Side-chain swaps in a minibinder against a DUF3224 domain-containing protein

This site poses a mixed chemical problem: a binder must cover aromatic and aliphatic groups on the target's strands while accommodating nearby charges and polar loops. The starting binder has 85 residues and three helices. All structures and binding outcomes here are computed, with none measured.

Target sequence: MTTVTGTFDITRWDEDTYEEAEGGKLGRVVVGKTFHGGVEGTSTANLLTAVSPVPTSAAYVAIERVTATLGDRSGTFVLRHTAIGSAEGGEMDIAVVPDTATGQLTGLRGQLAITRHDDGSHTYSFEYSLT

Starting binder: SRYSARMRAAAREVSREIMDAAAARLVARGKGPGTRTYRDFQRRRASGRRFLDNYLDKNIGLFTGENVKELVAKVVRQDVMQRLV

A model of the two together, with the target as the first chain:
């Protein structure tokens, strides 16, 4: 397993609520990212969201395709996200979908961890293998 | 401007109300002052306040008296979601 780190910027955040009812809103968000550091590239993620009437309580699932270079290897791969949060805290799991990597990244497996800082910046840690 | 200053104050008050209500929910669930859950929430709340201030610095022109409540709720949700994406 190899671990790389870096930052990313959010370059797109397009929201669309498709259902509002008692208990909250269901929606879709398209998120664009640019990755820097150990991962260099761009991505688009499609989120399905549930937001509650309590703004601190929400969840999403997502599929994200990344086009990037890791070291001297280039290709694409797909990440699957699950995340849930409330005032009590939250959980997040982001992993490479097996057998979705292309090009020089063929065989990529991995887990992504994200930290959002007080200044709004994002850092990540990507633990991966190529086999 | 004086209008921008008043709007920033209004937005911060809405955020405080949202976060006070969330804190009250924690207390009601036995997660009040003295618990790790409450301390962690207060840290995220402080960070979320800075997120809101940064959003206001870039987007104050979007806020009106009519939309401040809805927009602040949206910003709080975006802060939550961005910690997870």
């Amino acid at each position: 397993m190899t671990t790389v780190t870096g930052t990313f910027d959010i370059t797109r955040w397009d929201e669309d609520t498709y259902e509002e009812a008692e208990g909250g809103k269901l929606g879709r968000v398209v998120v664009g990212k640019t990755f820097h550091g150990g991962v260099e590239g761009t991505s688009t993620a499609n989120l399905l969201t549930a937001v509650s009437p309590v703004p601190t309580s929400a969840a999403y699932v997502a599929i994200e395709r990344v086009t990037a270079t890791l070291g001297d290897r280039s290709g694409t791969f797909v990440l699957r996200h699950t995340a849930i949060g409330s005032a009590e805290g939250g959980e997040m799991d982001i992993a490479v979908v097996p057998d979705t990597a292309t090009g020089q990244l063929t065989g990529l497996r991995g887990q992504l961890a994200i930290t959002r800082h007080d200044d709004g910046s994002h850092t990540y840690s990507f633990e991966y293998s190529l086999t | 401007s004086r209008y921008s200053a008043r709007m920033r104050a209004a937005a911060r008050e809405v955020s405080r109300e949202i976060m006070d209500a969330a804190a009250a929910r924690l207390v009601a669930r036995g997660k009040g002052p003295g618990t790790r859950t409450y301390r962690d929430f207060q840290r995220r709340r402080a960070s979320g306040r800075r997120f809101l201030d940064n959003y206001l610095d870039k987007n104050i022109g979007l806020f009106t008296g009519e939309n401040v409540k809805e927009l602040v709720a949206k910003v709080v949700r975006q802060d939550v979601m961005q910690r997870l994406v």

Each round makes swaps in the template, the best binder so far, and is judged against it.

Round 1. Predicted binding after R44F and N54Y is far worse than the template's. The binder's Arg44 donates a hydrogen bond to the backbone of target Ala87, which phenylalanine cannot do, while its Asn54 only grazes target Asp119. The variant cannot be placed reliably, so the lost bond is only a suspected cause. The template stays.

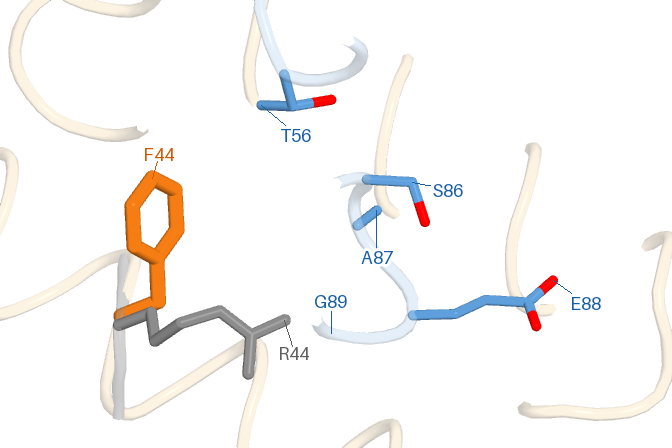
R44F, laid onto the earlier pose near target Ser86, Ala87 and Glu88, with the old side chain gray, the new one orange and target residues blue. In every panel, a dashed line is a polar contact in that particular model; some don't hold up in repeat predictions, and the text doesn't count them.

Round 2. Q82N and L84V register as probably neutral for affinity. The binder's Asn82 trades contact with target Ile10 and Trp13 for side-chain hydrogen bonds to Arg116 and His122. Its Val84 retains leucine's partners, target Tyr60, Ala83 and Met92. Neither swap is kept.

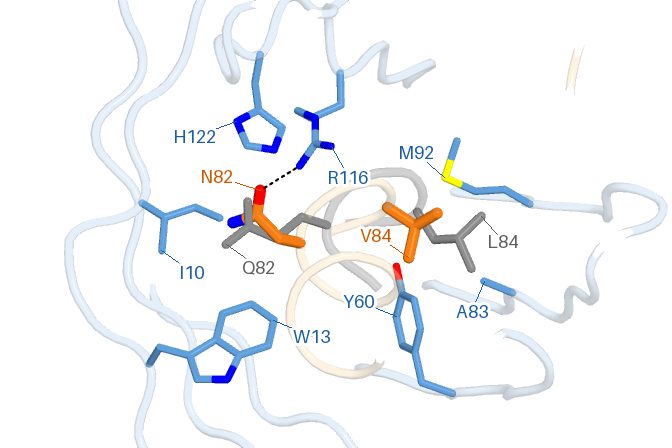
L84V and Q82N with target Trp13, Tyr60, Met92, Arg116 and His122.

Round 3. I18T, A73L and Q78R yield a binder expected to grip about as firmly as the template. Its Thr18 still meets target Pro55, Leu73 merely brushes that proline, and Arg78 rests against target Trp13 as glutamine does. These largely unchanged contacts suggest tolerant positions. The template stays.

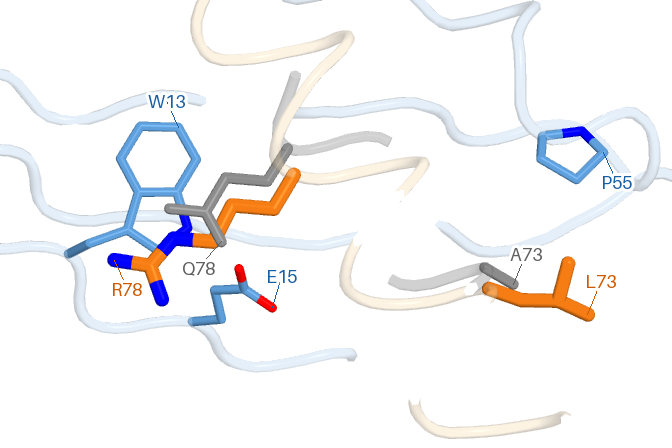
Q78R and A73L with target Trp13, Glu15 and Pro55.

Round 4. With F51K and A73F in place, modelled binding is about the same. Binder position 51 exchanges an aromatic contact with target Arg116 for a nearby like charge. Possibly in compensation, the binder's Phe73 settles against target Pro55 and its Arg43 pairs with target Asp118. Both swaps are dropped.

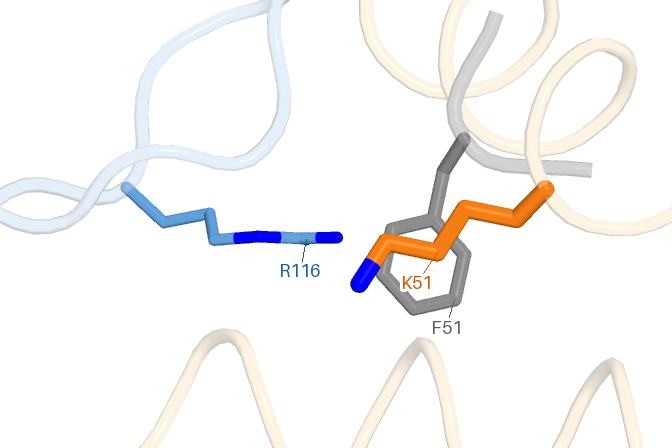
F51K beside target Arg116.

Round 5. R44S, V76N and R77L are predicted to weaken binding. The binder's Ser44 loses the bond to target Ala87, and its Asn76 leaves target Pro55. Its Leu77 touches target Glu15 and Val51 but cannot make arginine's bond to the Ser52 backbone. The pose shifts, and the salt bridge from binder Arg29 to target Glu88 breaks. Blame cannot be apportioned, and the template stays.

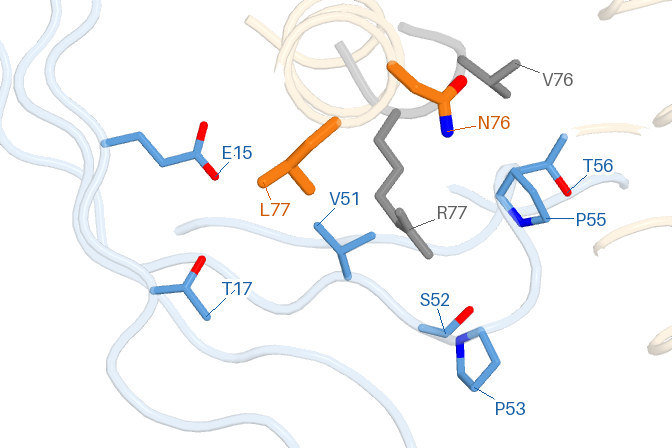
R77L and V76N with target Glu15, Val51, Ser52 and Pro55.

Round 6. K58E, G61A and L84F make a stronger predicted binder. Binder positions 58 and 61 have no lasting hold on the target before or after. Its Phe84 keeps leucine's contacts and extends to target Gly90 and Glu91. The broader ring plausibly covers this patch better, though the other swaps could act through the helix. All three enter the template.

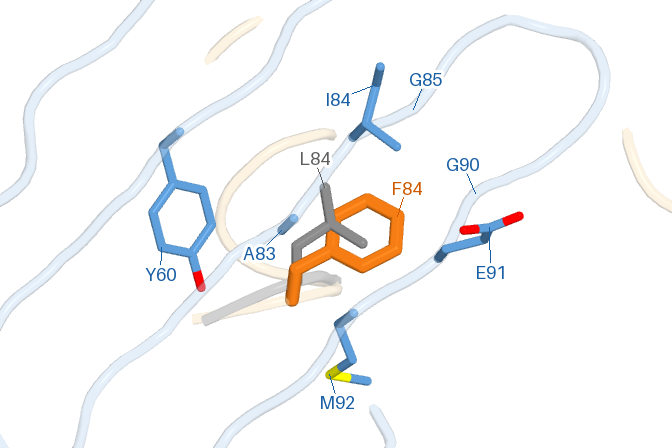
L84F with target Tyr60, Ala83, Gly90, Glu91 and Met92.

Round 7. Computed binding after F41W and V85A is worse than the template's. The binder's Trp41 adds target Thr56 to its Ala87 contact. Its Ala85 gains a backbone bond to target Tyr60 but no longer reaches Trp13 or Leu47. Uncovering those hydrophobic groups may be the cost. Neither swap is kept.

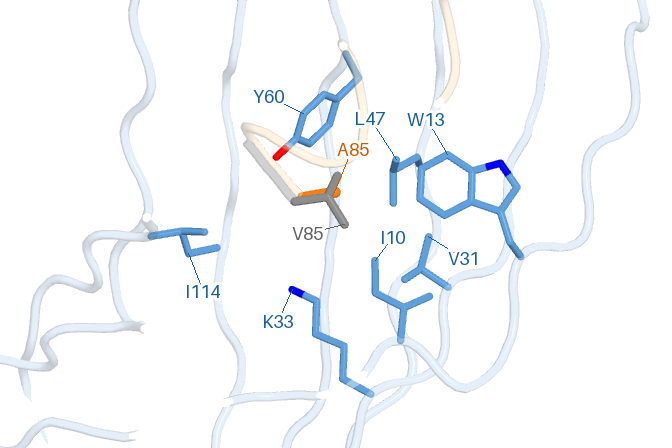
V85A with target Trp13, Lys33, Leu47 and Tyr60.

Round 8. E70L and Q78E register as a probable loss of affinity. Binder position 70 loses its faint contact with target Lys25. Position 78 gives up target Trp13 and places a carboxylate near Glu15, so repulsion is a reasonable inference. The template stays.

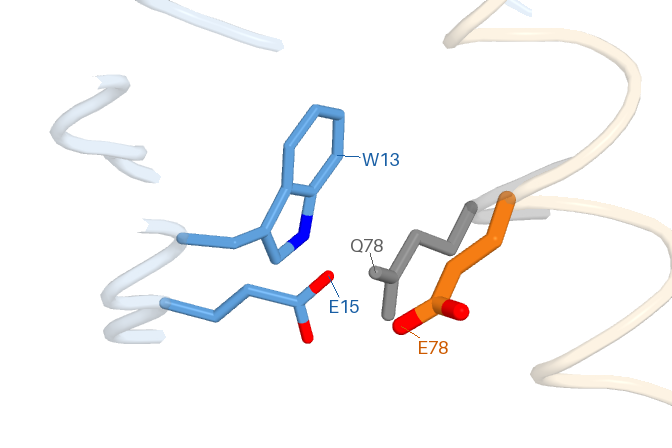
Q78E with target Trp13 and Glu15.

Round 9. M19H and Q78I yield a binder expected to grip more firmly. Its His19 has less contact with target Thr56 than methionine does, while Ile78 lies against target Trp13. A nonpolar side chain suits an indole ring, but the contacts do not clearly explain the gain. Both swaps are carried forward.

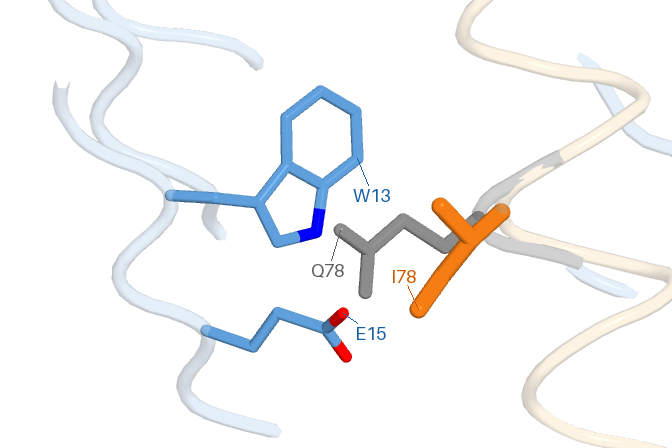
Q78I with target Trp13 and Glu15.

Round 10. With D79N alone in place, modelled binding is stronger. The binder's Asp79 forms a salt bridge with target Arg116, whereas Asn79 hydrogen-bonds to it through both side chain and backbone. Binder Arg83 also stops crowding that arginine's charge, although binder Arg50 loses its salt bridge to target Asp118. A neutral amide may keep polar contact at a lower cost in shed water. D79N joins the template.

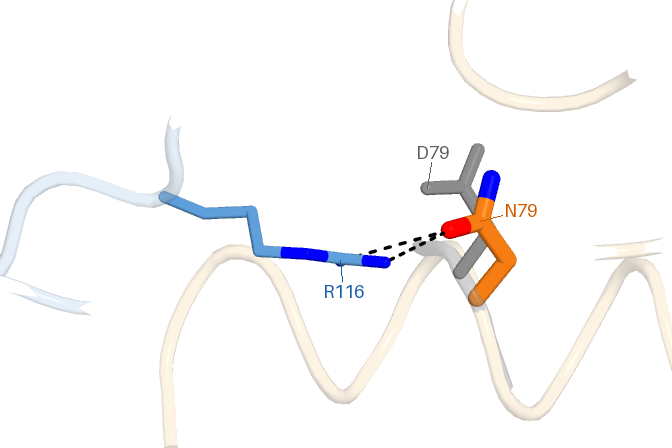
D79N beside target Arg116.

Round 11. R77S and M81I are predicted to strengthen binding. The binder's Ser77 keeps target Val51, gives up Pro55 and the Ser52 bond, and removes a positive charge near Lys25. Its Ile81 adds target Ala58 and Tyr60 to methionine's Trp13 and Thr49. Less repulsion, a snugger hydrophobic fit or both could be responsible. Both swaps enter the template.

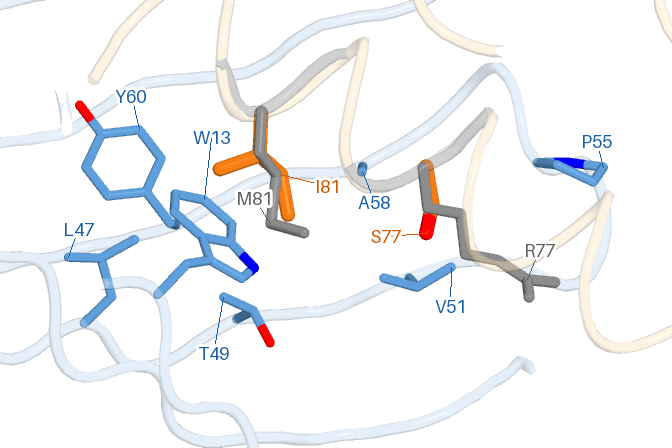
M81I and R77S with target Trp13, Thr49, Val51, Ala58 and Tyr60.

Round 12. S47Y and R83Q make an equally effective binder by prediction. Its Tyr47 trades target Asp118 for Arg116, Asp119 and Gly120, and its Gln83 replaces scattered light contacts with a closer one to target Arg116. The rearrangement brings no evident benefit and is dropped.

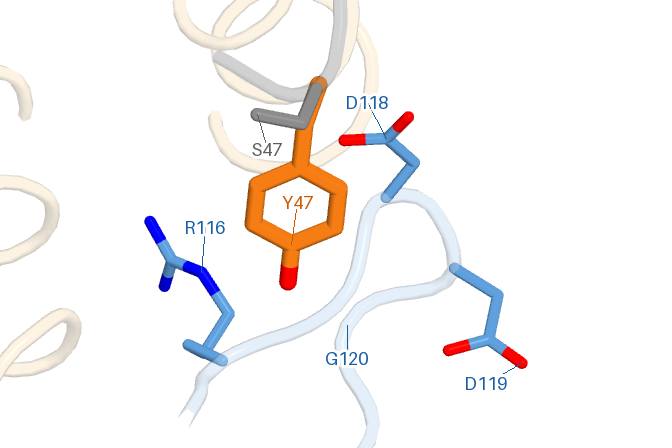
S47Y with target Arg116, Asp118, Asp119 and Gly120.

Round 13. Computed binding after K74L and V85F is worse than the template's. The binder's Leu74 forfeits lysine's salt bridge to target Glu15. Its Phe85 spreads to target Val31, Ala45 and His81, among others, but leaves Trp13. Either loss might outweigh the added contact. The template stays.

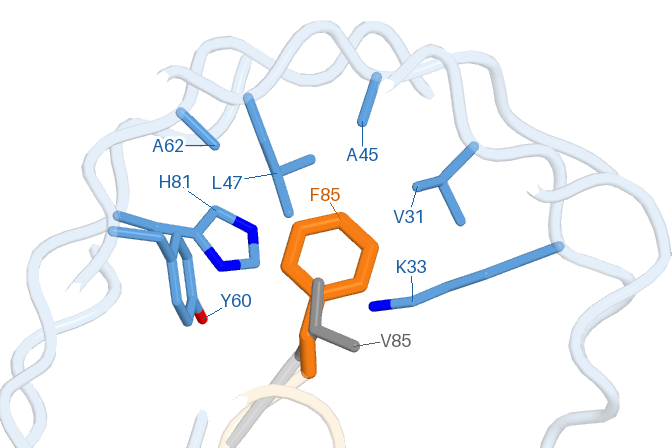
V85F with target Val31, Ala45, Leu47, Tyr60 and His81.

Round 14. H19Y and I78M register as probably neutral for affinity. The binder's Tyr19 sits closer against target Thr56, and its Met78 preserves the contact with target Trp13, which apparently does not require a branched side chain. Neither swap is kept.

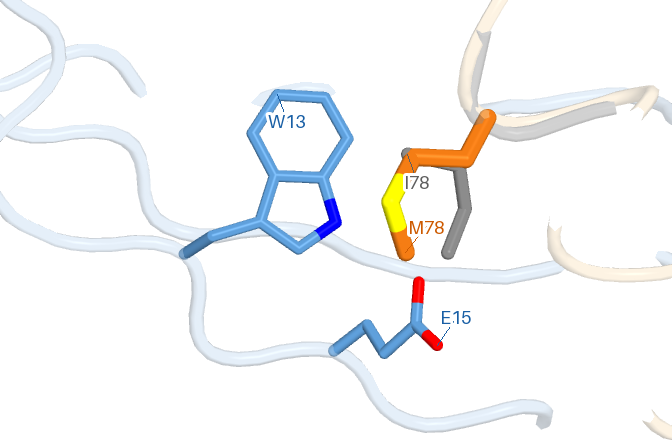
I78M with target Trp13 and Glu15.

Round 15. R83E and F84Y yield a binder expected to grip just as firmly. Its Glu83 rests against target Arg116 without forming a salt bridge. Its Tyr84 gains a hydrogen bond to the target's Gly90 backbone but loses side-chain contact with Tyr60 and Ile84, perhaps an even trade. The template stays.

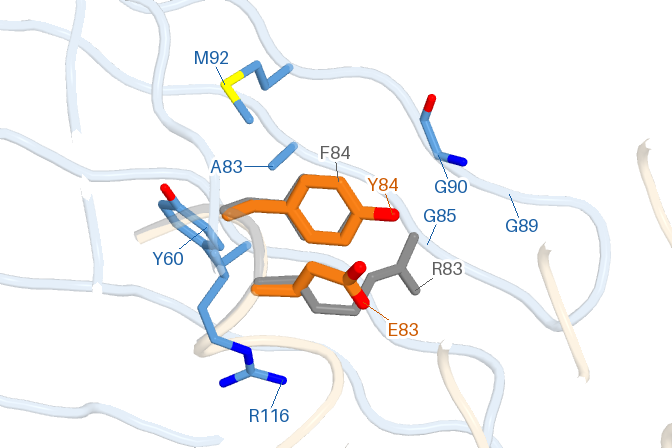
F84Y and R83E with target Tyr60, Gly90, Met92 and Arg116.

Round 16. With I18V and I78T in place, modelled binding is about the same. The smaller side chains still reach target Pro55 and Trp13 respectively, which may explain the tolerance, although binder Ile81 loses touch with Trp13. Both swaps are dropped.

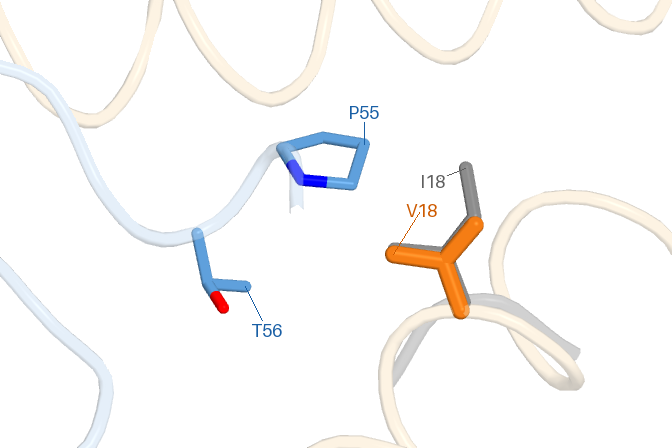
I18V with target Pro55 and Thr56.

The best design is the template from round 11, carrying M19H, K58E, G61A, R77S, Q78I, D79N, M81I and L84F. It has a confidently modelled interface and is predicted to bind far better than the start.

Final binder: SRYSARMRAAAREVSREIHDAAAARLVARGKGPGTRTYRDFQRRRASGRRFLDNYLDENIALFTGENVKELVAKVVSINVIQRFV

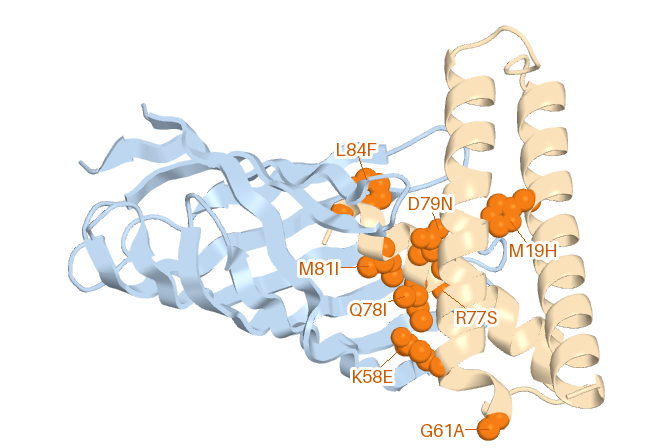
The final complex, with the target pale blue, the binder pale orange and side chains that differ from the start as orange spheres.

The predictions favor an interface carried by the binder's third helix and terminal residue, with hydrophobic groups against the target's Trp13, Tyr60 and Met92. They point to isoleucine at binder position 81, an aromatic ring at 84 and valine at 85, where smaller and larger replacements both appear in weaker variants. Position 78 accepts varied side chains that reach target Trp13.

Around this core, the predictions favor neutral asparagine at binder position 79 facing target Arg116, the only swap tested alone, and serine at 77 near target Val51. They also support keeping binder Arg44 for the target's Ala87 backbone, Val76 for Pro55 and Lys74 for Glu15, though this evidence comes from combined swaps. They discourage an acid at position 78 beside target Glu15, and added bulk that gains contacts while giving up Trp13.